# A minibinder for a Laceyella DUF2313 protein

The target is a DUF2313 domain-containing protein from Laceyella.

Target sequence: MDVSKQDLYDLIDRLDPREWKAAHAFLLNLVQTASQDASQSQKRRFYAEIEKKEAVVRPISEREMEQMSGLLEQLTLSELQAELAVPVTWNGPIDCHVMISAAIVPFLREQSPSEQRTIMETMAELQCFPPRLEMRRLFELEGNLQLNMGLYRSICYIDHENDAIVVFTLDYDG

Starting binder sequence: EDFDYENLTDEDIGINAEKVRELLDSGDYKGASKYQLDVYRKTKDEELKQKVAREFFKALIEYLKKKRKEQ

All structures and binding effects described here are inferred by computation, not observed in experiments.

## Helix 2 and the far end of helix 3

Binder Gln36, in helix 2, rests against target Met65. Does Q36M raise, lower or preserve binding?

Prediction: Preserves it. Met36 keeps that contact and reaches target Ser69, to no clear benefit. The starting design remains the parent, the best design so far.

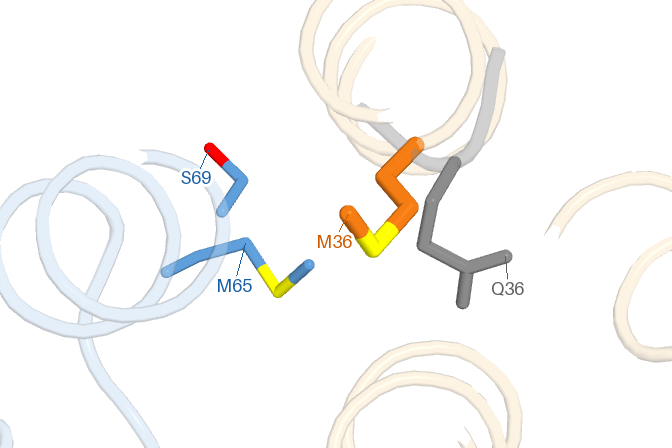
Q36M with target Met65 and Ser69, showing the old side chain in gray, the new in orange and target residues in blue. Only one of the repeated predictions is pictured each time, with dashes for its possible hydrogen bonds; a bond that most other predictions lack is treated as absent in the text.

Binder Tyr40 touches target Met65 and hydrogen-bonds to the Ile60 backbone. How does the Y40G variant bind compared with the parent?

Prediction: Far more weakly, with no reliable placement on the target. Glycine removes the ring and may also loosen the helix.

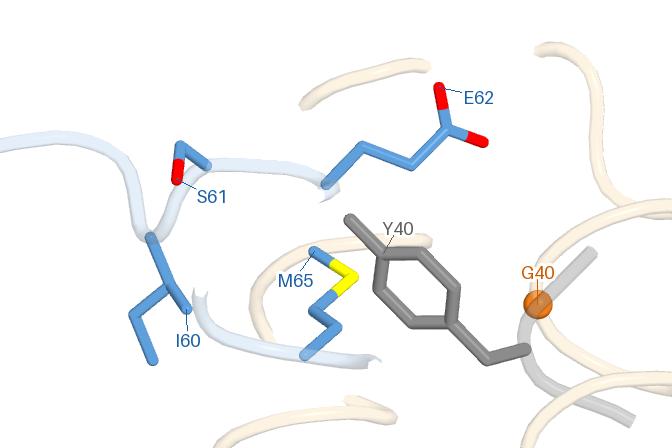
Y40G with target Ile60, Ser61, Glu62 and Met65.

Binder Leu64, in helix 3, lies against target Phe168. How does L64Q alter the interaction?

Prediction: It is essentially unaltered, and the parent stays. Gln64 only grazes target Leu71 and Gln74, suggesting that the Phe168 contact is dispensable.

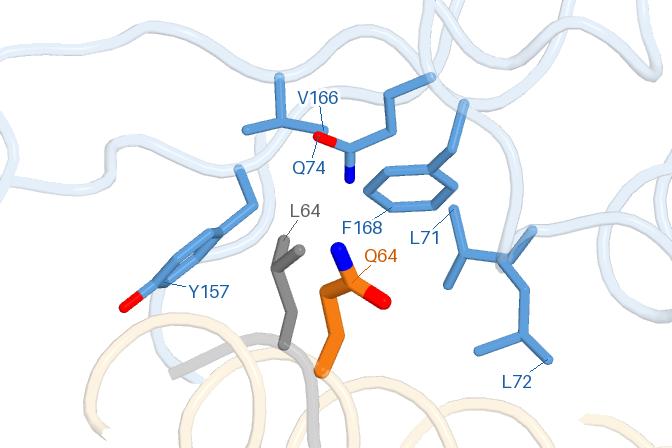
L64Q with target Leu71, Gln74 and Phe168.

Suppose Y40W replaces the tyrosine that meets target Ile60 and Met65. Is that an upgrade for binding?

Prediction: Yes, and this variant becomes the parent. Trp40 gives up the hydrogen bond but lies across target Ser61, Glu62 and Met65. Given the glycine result, broad ring contact seems to matter more than that bond.

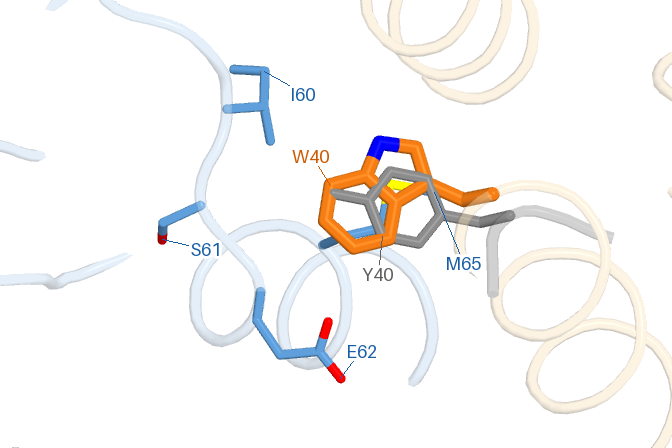
Y40W with target Ile60, Ser61, Glu62 and Met65.

Binder Leu37 sits against target Met65 and Glu66. Does L37A raise, lower or preserve binding?

Prediction: Lowers it sharply. Ala37 hardly reaches Met65, and binder Gln50 loses its hydrogen bond to the target's Ile60 backbone. The short side chain probably leaves a gap.

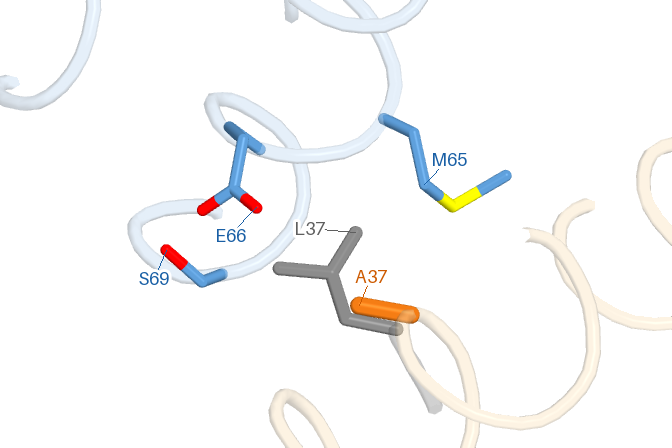
L37A with target Met65, Glu66 and Ser69.

Binder Ser33 touches target Ser69 and hydrogen-bonds to its backbone. How does the S33K variant bind compared with the parent?

Prediction: More tightly, so the change is kept. Lys33 loses the bond but contacts both Ser69 and Gly70 of the target, and its longer reach may explain the gain.

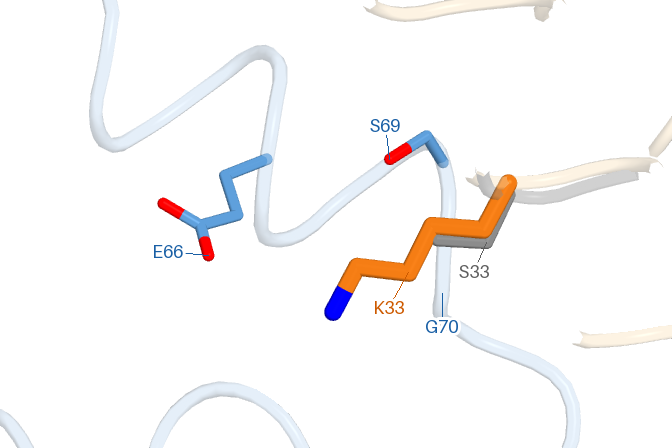
S33K with target Glu66, Ser69 and Gly70.

## Helix 3 and its neighbors

Binder Phe57 nestles among target Met68, Phe139, Asn144, Ile155 and Phe168. How does F57N alter the interaction?

Prediction: Hardly at all, and the parent stays. Asn57 retains only Met68. The contacts do not explain why losing so much costs so little.

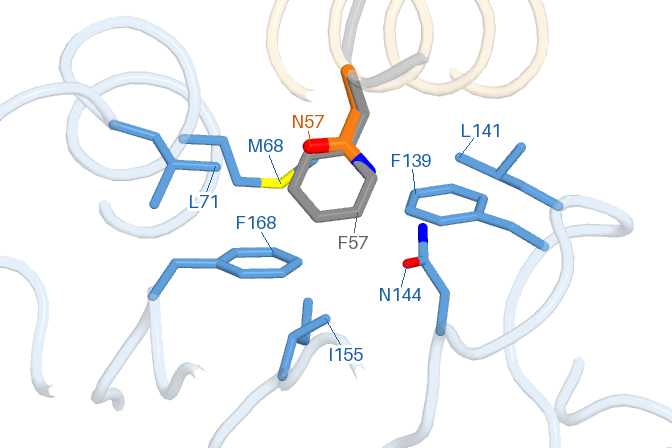
F57N with target Met68, Phe139, Asn144, Ile155 and Phe168.

Binder Arg41 forms a salt bridge with target Glu62, Leu60 touches target Leu71, and Arg68 hydrogen-bonds to target Gln74. Would R41F, L60D and R68Q together be an upgrade?

Prediction: No, a severe downgrade that leaves the binding position uncertain. Losing the salt bridge or placing a carboxylate beside nonpolar residues could be responsible, but the effects cannot be separated.

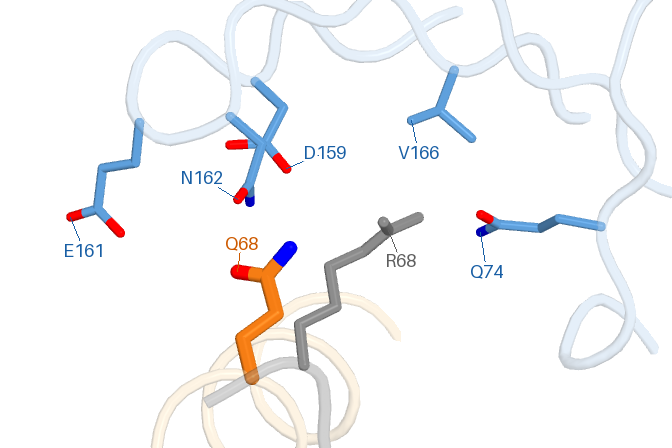
R68Q, overlaid on the parent's pose, with target Gln74, Asp159 and Glu161.

Binder Leu24 skims target Leu72, Tyr63 rests on that same residue, and Lys58 meets target Leu141. Do L24F, K58L and Y63V together raise, lower or preserve binding?

Prediction: They lower it. Phe24 and Val63 both contact Leu72, but Leu58 has no stable partner, and helix 2 loses contacts with target Ser69 and Gly70. The combination may shift how the binder sits.

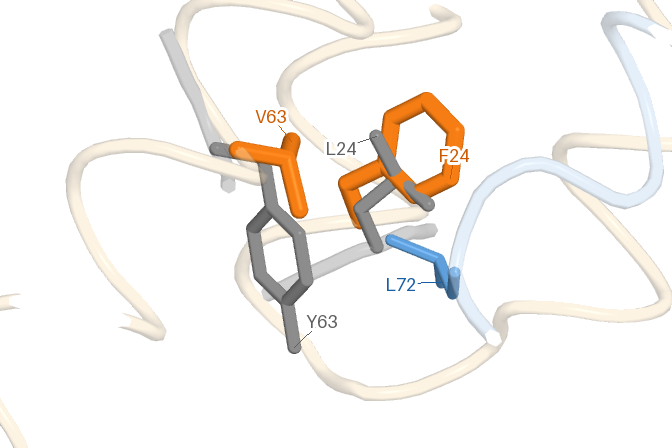
L24F and Y63V with target Leu72.

Binder Leu60 leans on target Leu71. How does L60N alter the interaction?

Prediction: It stays much the same, and the change is not kept. Asn60 still touches Leu71, so this site appears to tolerate a neutral polar group.

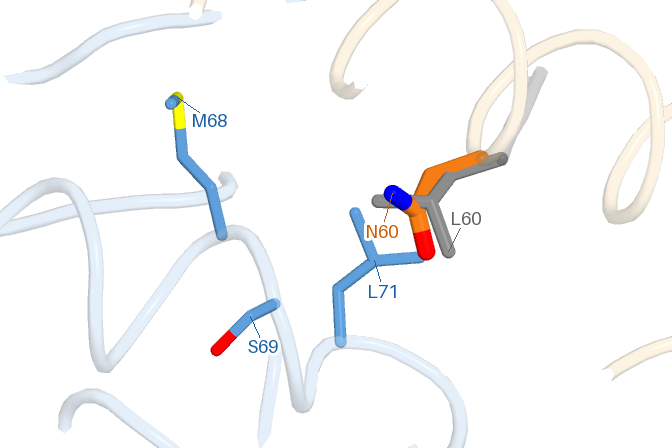
L60N with target Met68, Ser69 and Leu71.

Binder Arg41 pairs with target Glu62, Phe57 fills the patch around target Met68 and Phe168, and Leu60 meets target Leu71. Would swapping in R41K, F57M and L60F be an upgrade?

Prediction: No, a large downgrade. Lys41 keeps the salt bridge, Met57 touches target Ile60, Met65 and Met68, and Phe60 touches target Met68, Ser69 and Leu72. Contacts lost elsewhere suggest a poorer overall fit, though no single change can be blamed.

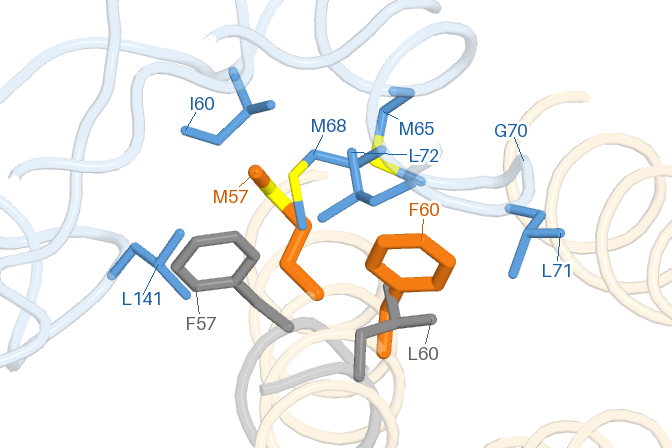
F57M and L60F with target Ile60, Met65, Met68 and Leu72.

Binder Leu64 now contacts target Leu71, Leu72 and Phe168. Does L64E raise, lower or preserve binding?

Prediction: Lowers it. Glu64 keeps both leucines but loses Phe168. Since glutamine is tolerated in an earlier parent, the likelier problem is negative charge against a nonpolar surface.

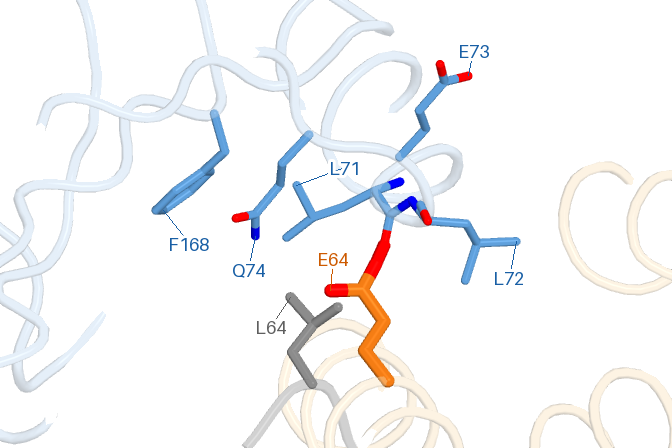
L64E with target Leu71, Leu72, Glu73 and Phe168.

## Across the binding face

Binder Asp25 has no lasting target contact, Gln36 now touches target Ser69 and bonds to its backbone, and Phe57 occupies the patch around target Met68. How does a variant with D25E, Q36M and F57N bind compared with the parent?

Prediction: More tightly, and it becomes the parent. Glu25 still has no steady partner, Met36 rests on Ser69, and Asn57 touches Met68 and hydrogen-bonds to target Asn144. That bond may help, but Q36M and F57N are each neutral alone, so the credit belongs to the combination.

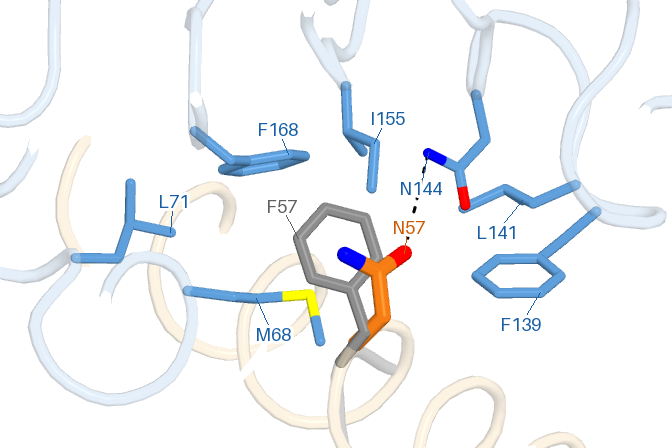
F57N with target Met68, Phe139, Asn144 and Phe168.

Binder Leu37 covers target Met65, Glu66 and Ser69, while Ile61 and Lys65 both meet target Tyr157. How do L37K, I61G and K65E together alter the interaction?

Prediction: It is greatly diminished, and no dependable bound arrangement emerges. Losing two nonpolar side chains, putting glycine in a helix and reversing a charge could each contribute.

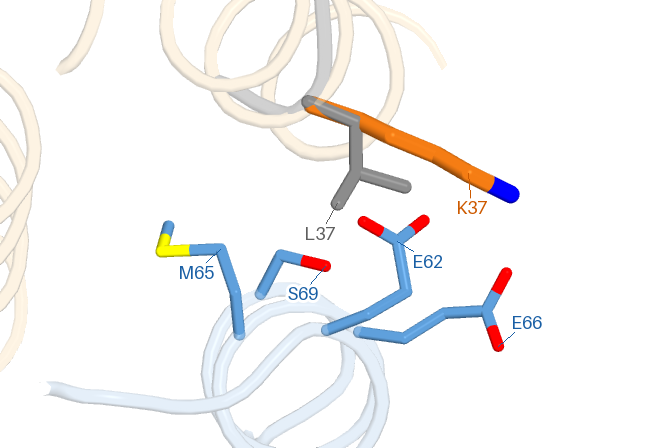
L37K, overlaid on the parent's pose, with target Glu62, Met65, Glu66 and Ser69.

Binder Ala53 lightly brushes target Ile60, Met65 and Met68. Would A53I be an upgrade?

Prediction: No, a downgrade. Ile53 contacts all three, plus target Leu141, but its branched side chain may crowd a space that suits alanine.

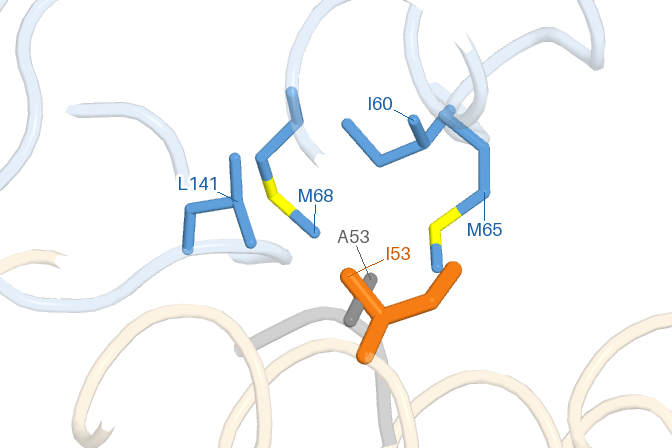
A53I with target Ile60, Met65, Met68 and Leu141.

## The whole interface

The best design carries D25E, S33K, Q36M, Y40W and F57N. Its interface is modelled with confidence, and it is predicted to bind far better than the start.

Final binder sequence: EDFDYENLTDEDIGINAEKVRELLESGDYKGAKKYMLDVWRKTKDEELKQKVAREFNKALIEYLKKKRKEQ

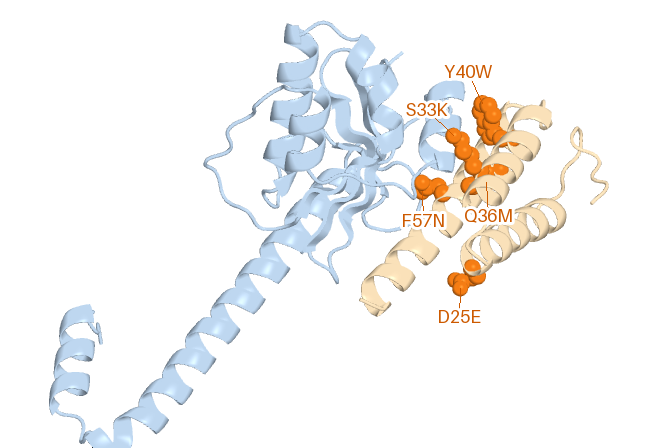
The final complex, with the target pale blue, the binder pale orange and changed side chains as orange spheres.

The predictions favor substantial nonpolar side chains on binder helix 2: leucine at 37 and tryptophan at 40, both against target Met65. They also favor lysine at 33 beside target Ser69, and the binder's Glu25, Met36 and Asn57 as a set.

In the final model, binder Arg41, Arg68 and Lys69 pair with target Glu62, Asp159 and Glu161, respectively. Binder Ile61 and Lys65 meet target Tyr157, and binder Tyr63 meets target Leu72, although none of these positions is tested alone.

Neutral polar residues appear acceptable at binder positions 57, 60 and 64. The predictions argue against tiny side chains at 37 or 40, negative charge at 64, and branched bulk at 53, even when it adds contacts.